Reading a binding site through a nanobody, mutant by mutant

An aspartate on a surface helix, its acidic side chain facing the binder, is the most telling residue of this site. It belongs to bacterial 4-hydroxy-tetrahydrodipicolinate reductase, an enzyme of the pathway that makes lysine, and the binder facing it is a nanobody. Everything said here about structure or binding is a structural model's likely but untested prediction, not a measurement.

Target sequence: MMNVLINGYLGKMGQAVVKAINDSDKFNLVCCVDINSEASDSNFSKLSEVREEVIRDTHCVIDFSNASGFMESAKFSLSNSIPFVSGSTGYSQANLDDIKHLADEKKVGVALCSNFSTGAILMSHIGSIAAKFYEYAELIESHHENKVDAPSGTSISIADAVSEGNPNRFKKVDSEVNKISNTRGGDGAGVNIHSLRLPGIIARHELIFGAKGENLTIIHNSSDRESFMPGVLLAAEHVVKNNEFIVGLENILGL

Starting nanobody sequence: EVQLVESGGGLVRAGGSLRLSCAASLRSDTLVITSMGWFRQDPGKEREFVAAIRWYLGRTSYPDSVKGRFTISKDNARNAVYLQMNNLKPEDTAVYYCAVRGSDQKTGLSQYYWGQGTQVTVSS

Predicted structure:
Amino acid sequence: MMNVLINGYLGKMGQAVVKAINDSDKFNLVCCVDINSEASDSNFSKLSEVREEVIRDTHCVIDFSNASGFMESAKFSLSNSIPFVSGSTGYSQANLDDIKHLADEKKVGVALCSNFSTGAILMSHIGSIAAKFYEYAELIESHHENKVDAPSGTSISIADAVSEGNPNRFKKVDSEVNKISNTRGGDGAGVNIHSLRLPGIIARHELIFGAKGENLTIIHNSSDRESFMPGVLLAAEHVVKNNEFIVGLENILGL
Amino acid sequence: EVQLVESGGGLVRAGGSLRLSCAASLRSDTLVITSMGWFRQDPGKEREFVAAIRWYLGRTSYPDSVKGRFTISKDNARNAVYLQMNNLKPEDTAVYYCAVRGSDQKTGLSQYYWGQGTQVTVSS
């Protein structure tokens, strides 16, 4: 039974983690921290409010906050020799190096992942393998109409991984006639990315490689934040068993 | 966003050794190095992967053509990567490019950044 403290538990991902832990017979939720929390027996607004007996009973800290919450929870976790998992972003190289140094001193496992979707990671890995055999690739990402950013973070990660597989960049095909401007997509690390925003679409990523006489298409559909939970829980299990400093879920998956 | 300084190229006889160095200077305070590596290119040919190292995990990768002869290493404090090339063959003659994969934590965009290249020439 793994005892977990969640930092950032009131956010959308934090709530999904709460539910996943409560639904598991392998994990136990011992503490929740969020700046927006009302104080209770096990819920706090500050990590400094967490009692020493709770700290001693905690096997892993899981963080889904922001750059400052990441630094606070990482330092809290590692200073108490507790393995640490985070899905927060916005930190710098210097921040990461500081946390790496502390993790090494304390000999404590850390996993920092901007994406916990095993399917998206596999898609990226398979795409990077395929990329060495194709000179043409394009990516379509489709999301609900309320998504505020484009292209999706997942599509940027896929394009990055695919570009690693073909570092000389994919060939760009220019249209001699552009009847409507900006219809050939945006450039994501040498891969054209096309972003659709429609009601009835949750999250879909379609990577298409083209060659003479064929194409190869890899598709991933995601319908719920639940799809991230196996990756989160796997990362927690990994860092408790191993004192490695992991950046990216693919490094836990052996990819 | 990233400036790469390469050194260590030159002329060497077959069977000899060279050590390449590359240091990265980051201009963005939210850019994170995720891997560094080396690629090489002969005139008129495609750029070929040579070696890579995962910046925090330390896992290395090599193609079969250099495995056992080339060793990549890193110095995280200096944002530097090194390529020890042993038992060099005339086929290893190429311009060697340092490459950095950086992830911008604000935009989520990851990109390759490339050095100017350093010539390695292996004579018979």

Residues are counted straight along each chain, so the numbers in the nanobody are not those of an antibody numbering scheme. The aspartate is the target's D160. Close to it on the helices lie E164, another acid, and the small polar S163. Further out are Q93, L96, D97 and K100, the loop residues G90, Y91 and S92, and N251. In the starting design, the binder's R101, in CDR3, forms a salt bridge with D160. Y112, also in CDR3, rests against E164. In CDR2, Y56 hydrogen-bonds to Q93 and D97, while in CDR1 I33 hydrogen-bonds to Q93 through its backbone.

The first mutant is L57N/S103K, with one substitution in CDR2 and one in CDR3. Grafting the pair onto the starting design is predicted to improve its grip on the target. L57 lies against the target's N251, and N57 hydrogen-bonds to it instead. S103 has no steady partner, and K103 only grazes the target's S114 and S157. The binder's S110 also gains a hydrogen bond to D160. A polar side chain probably suits N251 better than a greasy one, but the two substitutions came together, so neither can claim the gain. Both are carried forward.

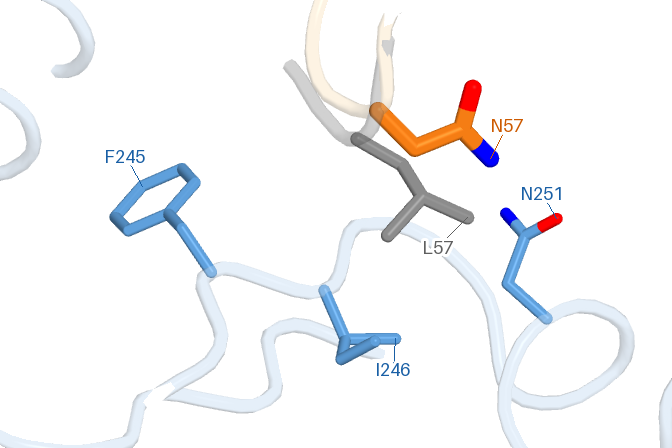
Close-up of L57N, with the old side chain in gray, the new one in orange and the target's F245, I246 and N251 in blue. Dashes in these pictures mark polar contacts in a single prediction; the description keeps to bonds found in a majority of the models.

The second mutant, N57S, changes the same CDR2 position again, to a shorter polar residue. It seems that this variant binds the target more strongly than the best design so far, according to the model. Yet the hydrogen bond from N57 to N251 disappears, S57 makes only slight contact with that residue, and the binder's Y56 loses its hydrogen bond to D97. The contacts do not explain the predicted gain. S57 stays in the design.

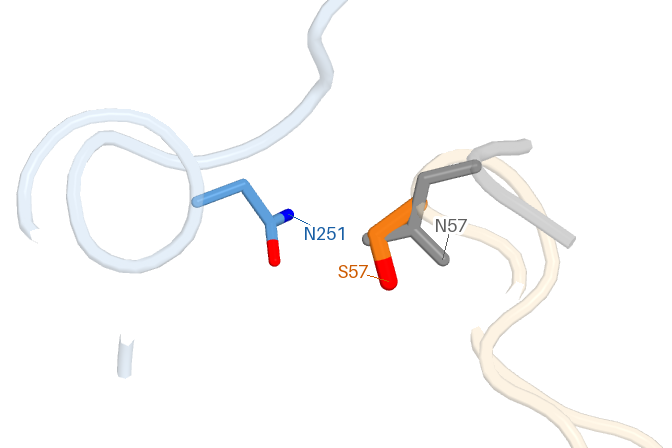
Close-up of N57S beside the target's N251.

Next comes V32I/S110V, which enlarges a CDR1 side chain and replaces a CDR3 serine with valine. The short version is that binding is likely worse. I32 keeps V32's contacts with Y91, S92 and L96 and adds one with Q93. At the other position, S110 hydrogen-bonds to D160, whereas V110 can only lie against it. Losing a polar partner for a charged residue is a plausible cause, though this mutant cannot separate the two changes. The best design so far keeps V32 and S110.

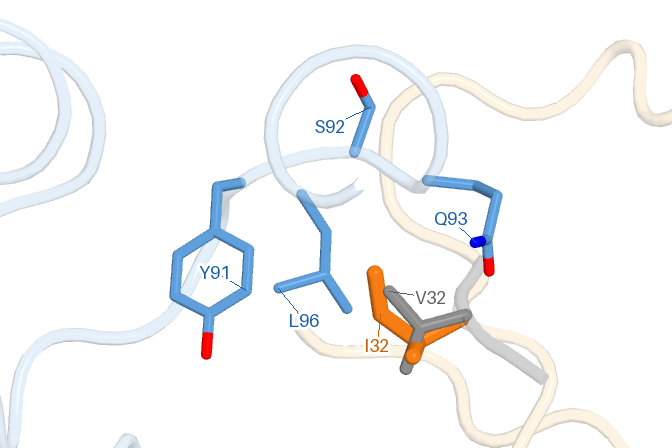
Close-up of V32I with the target's Y91, S92, Q93 and L96.

The S110V mutant makes the CDR3 change alone. Modeling suggests that the binder loses affinity for the target. Again the hydrogen bond to D160 gives way to nonpolar contact. Elsewhere the binder's R54 gains a salt bridge with E164 and Y56 regains its hydrogen bond to D97, but these do not rescue the prediction. Valine has no polar group in its side chain to offer an acid, which probably matters here. S110 stays.

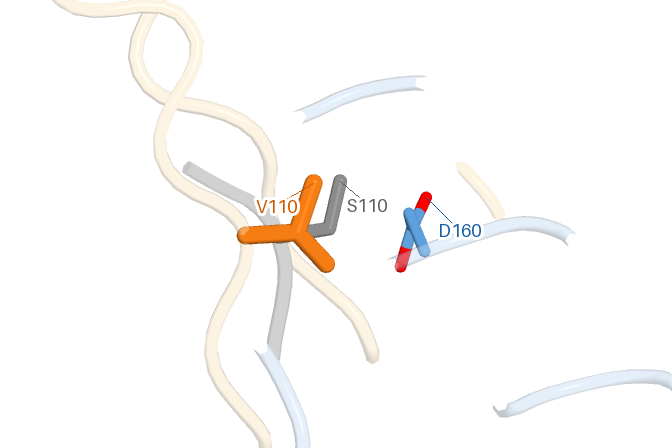
Close-up of S110V beside the target's D160.

I33V/S110V pairs the same valine in CDR3 with a slightly smaller side chain in CDR1. This variant is predicted to show weaker binding than the best design so far. V33 keeps the backbone hydrogen bond to Q93 but loses the side-chain packing that I33 had there. V110 once more gives up the hydrogen bond to D160, while the framework residue F39 gains contact with P167 and Y56 gains a hydrogen bond to D97. Since S110V alone is already predicted to weaken binding, the effect of I33V stays open. Neither substitution is kept.

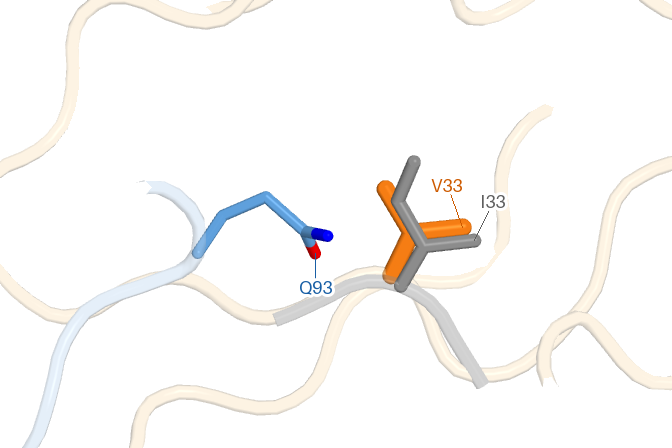
Close-up of I33V beside the target's Q93.

The mutant V32I/K106N/S110V joins two substitutions already seen to a new one in CDR3. Grafting all three onto the best design so far is predicted to loosen its grip on the target. I32 again adds contact with Q93, and N106 brushes G90 where K106 had no steady partner. V110 again lacks the hydrogen bond to D160. The small additions do not make up for whatever is lost, and S110V is the likeliest contributor given its result alone. All three positions revert.

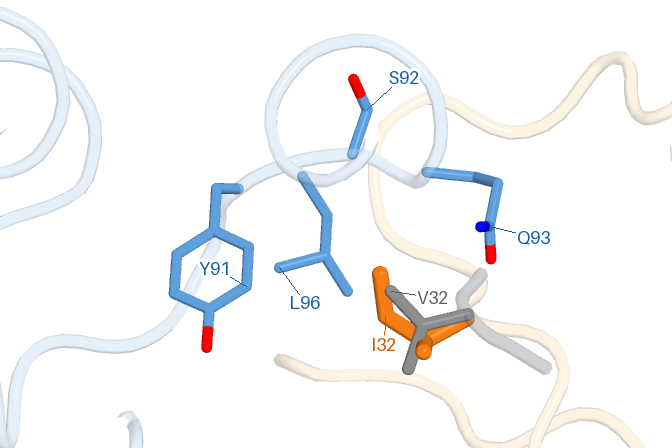
Close-up of V32I, here from the triple mutant, with the target's Y91, S92, Q93 and L96.

R101S replaces a long, positively charged CDR3 side chain with a small neutral one. It seems that this variant binds the target far less strongly than the best design so far, as modeled. R101 forms salt bridges with both D160 and E164 and also lies against E164. With S101, the model no longer settles on a reliable placement at the site. Serine cannot supply the positive charge that answers two acids, which is the simplest reading of so large a predicted loss. R101 remains.

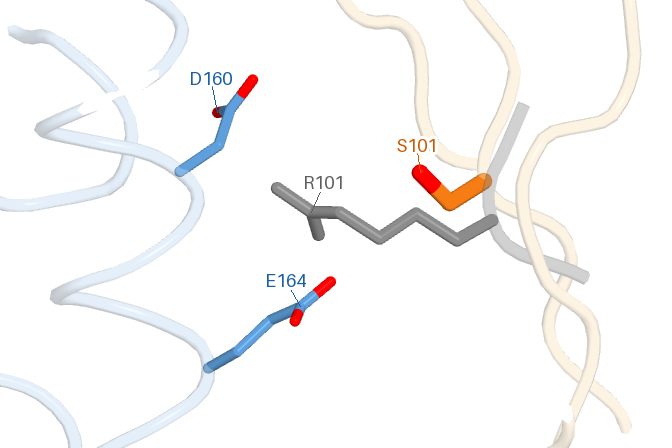
Close-up of R101S beside the target's D160 and E164.

Q105I swaps a polar CDR3 side chain for a branched, greasy one. The short version is likely better binding. Q105 lies against G90 and Y91 and hydrogen-bonds to Y91. I105 makes only light contact with G90, Y91 and S92. Around it, V32 trades its contacts with Y91 and L96 for one with Q93, and L31 loses a backbone hydrogen bond to Q93. In return, F39 reaches P167 and R54 forms a salt bridge with E164. A nonpolar residue may suit this loop, but the contacts do not settle the matter. I105 is carried forward.

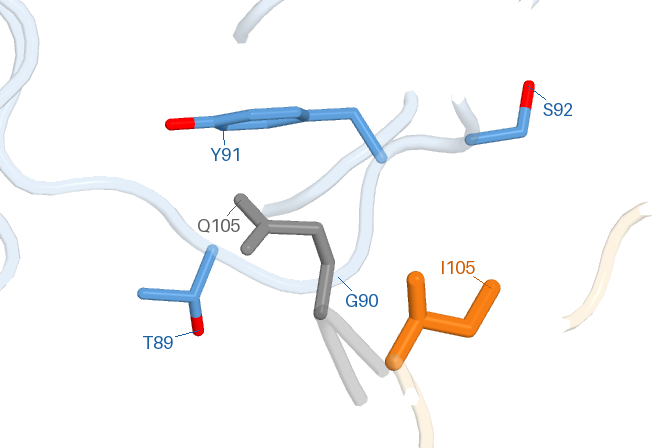
Close-up of Q105I with the target's T89, G90, Y91 and S92.

Y112L removes an aromatic ring and its hydroxyl from the end of CDR3. Modeling suggests that the binder loses a great deal of affinity for the target. Y112's side chain hydrogen-bonds to the backbone of E164, and it lies against both E164 and P167. L112 holds no steady contact with the target. The binder's R59 also loses its salt bridge with E244, though it finds a new hydrogen bond to the backbone of L255. Leucine is greasy but cannot form the side-chain hydrogen bond, a likely part of the predicted loss. Y112 stays.

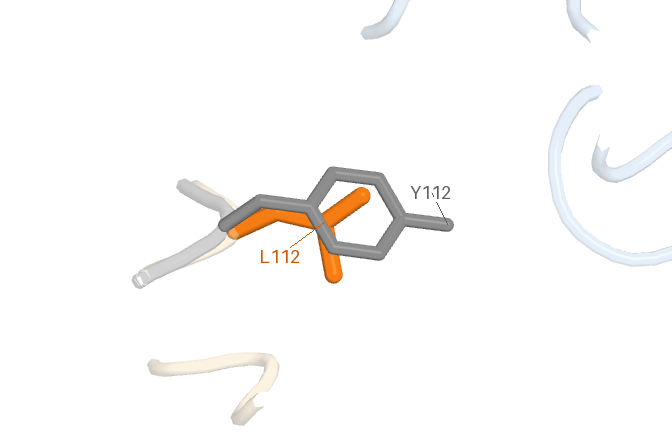
Close-up of Y112L, with the old binder laid onto the new pose and no target residue close enough to be drawn.

S110V returns, now in the design that carries I105. This variant is predicted to show far weaker binding than the best design so far. Here S110 hydrogen-bonds to D160 through both its backbone and its side chain, and with V110 the model finds no placement it can trust. The inference is the same as before: valine's side chain offers no polar partner to the acid. S110 is kept.

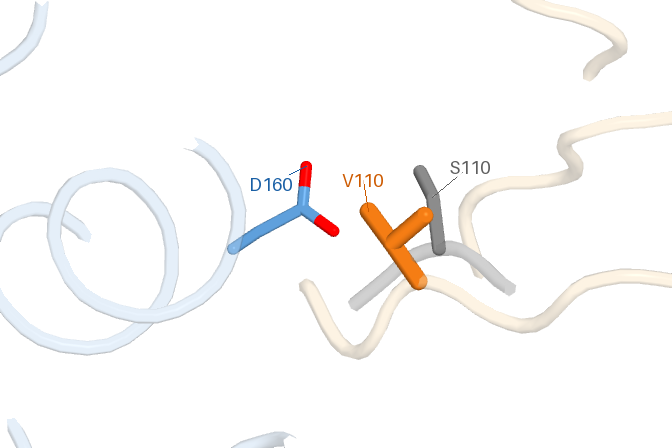
Close-up of S110V, in the design carrying I105, beside the target's D160.

Y112F is a finer test of the CDR3 tyrosine, since it keeps the ring and removes only the hydroxyl. Grafting it onto the best design so far is predicted to loosen its grip on the target severely. F112 has no steady contact, so both the hydrogen bond to E164 and the packing on E164 and P167 are gone. R101 also loses a hydrogen bond to S163, R59 its salt bridge with E244, and L109 its contact with G188. The ring alone does not appear to be enough, which points to the hydroxyl. Y112 stays again.

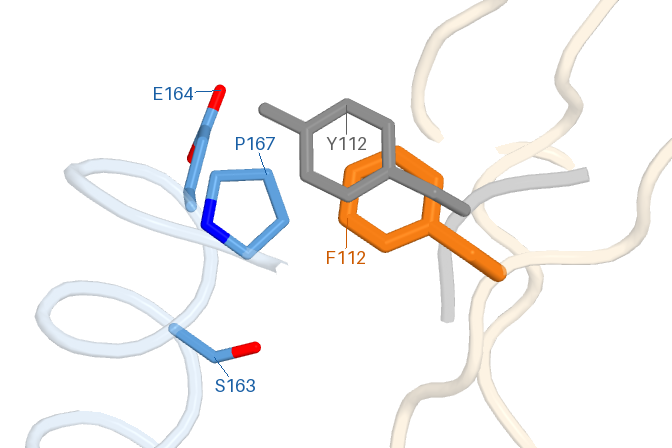
Close-up of Y112F with the target's S163, E164 and P167.

I33V/S35M/R59Y makes two changes in CDR1 and one in CDR2. It seems that this variant binds the target more strongly than the best design so far, on the model's account. V33 keeps the backbone hydrogen bond to Q93 without I33's packing, and M35 grazes E164 much as S35 did. R59 gives up a salt bridge with E244 and a hydrogen bond to the backbone of N251, while Y59 still lies against N251. The contacts listed are mostly losses, so they do not explain the gain, and no single substitution can be credited. All three are carried forward.

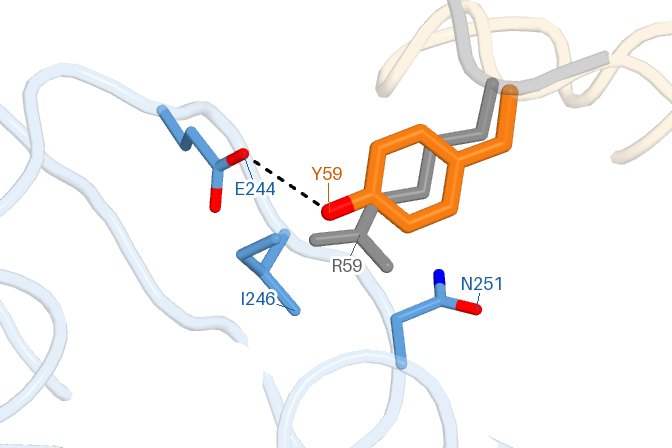
Close-up of R59Y with the target's E244, I246 and N251.

K103E/T107Y reverses a charge in CDR3 and puts a large aromatic residue nearby. The short version is that binding is likely far worse. K103 lightly touches D160 and T107 lightly touches I156, but neither replacement is placed with confidence. A glutamate near an acidic patch would be expected to be repelled by it, though the bulk of Y107 could matter as much, and the pair does not say which. K103 and T107 remain.

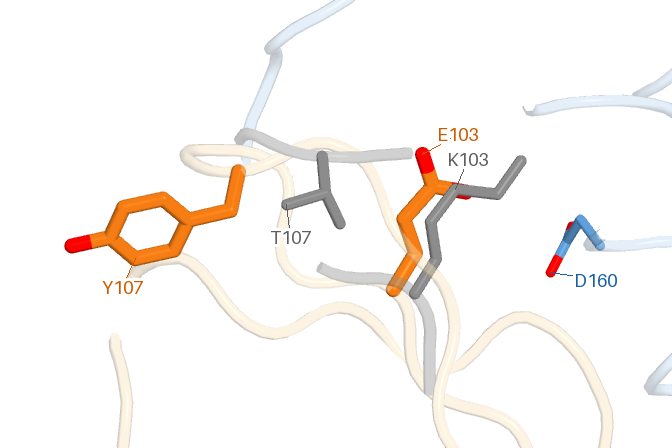
Close-up of K103E and T107Y, with the variant laid onto the earlier design's pose, beside the target's D160.

Y56M/Y112L replaces a tyrosine in CDR2 and the one at the end of CDR3. Modeling suggests that the binder loses much of its affinity for the target. Y56 hydrogen-bonds to Q93 and D97 and packs against L96, D97, K100 and F245. Y112 has its usual contacts with E164 and P167. Neither new side chain has a trustworthy placement. Methionine cannot replace a tyrosine's hydroxyl, but Y112L was already predicted to be very damaging alone, so the share due to Y56M is unknown. Both tyrosines stay.

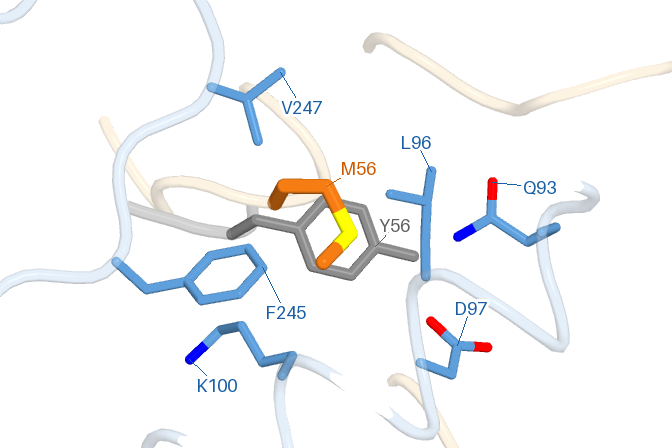
Close-up of Y56M with the target's Q93, L96, D97, K100, F245 and V247.

The overall best is therefore the design that took in I33V/S35M/R59Y. Relative to the start it carries I33V, S35M, L57S, R59Y, S103K and Q105I, and it is predicted to bind far better.

Final nanobody sequence: EVQLVESGGGLVRAGGSLRLSCAASLRSDTLVVTMMGWFRQDPGKEREFVAAIRWYSGYTSYPDSVKGRFTISKDNARNAVYLQMNNLKPEDTAVYYCAVRGKDIKTGLSQYYWGQGTQVTVSS

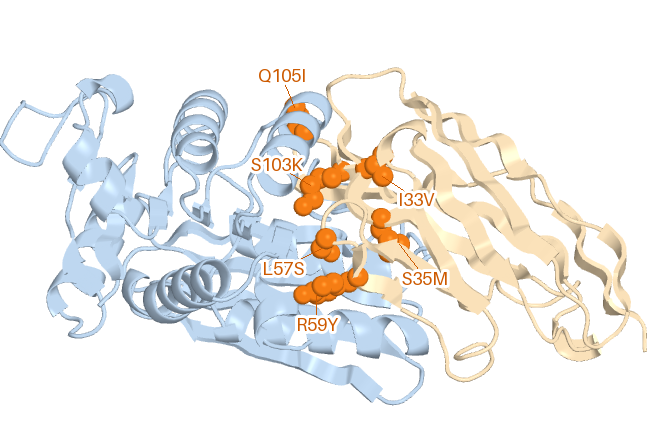
The whole final complex, with the target in pale blue, the binder in pale orange and the side chains that differ from the start shown as orange spheres.

What the predictions favor in a binder for this target is, first, an answer to its acidic helix. At position 101 they favor a long, positively charged side chain, which meets D160 and E164. At 110 they favor a small polar one that can hydrogen-bond to D160, since valine fares worse there in every mutant, including twice alone. At 112 they favor a tyrosine with its hydroxyl, because neither leucine nor phenylalanine holds E164 and P167. Tyrosine at 56 makes a rich set of contacts around Q93 and D97, though its replacement was only tried alongside a damaging change.

The edges are more forgiving. Position 57, near N251, does well with a small polar residue, and 105 with a nonpolar one. Valine at 33 keeps the backbone link to Q93, and tyrosine at 59 is tolerated, but their own effects were never isolated. Nor was that of isoleucine at 32, which always came with S110V. Negative charge facing D160 and E164 is best avoided on general grounds, although K103E was tested only with T107Y. Similarly, the framework's E46 sits close to the target's E135, a pairing of like charges that may be worth relieving, even though E46 also hydrogen-bonds to N168.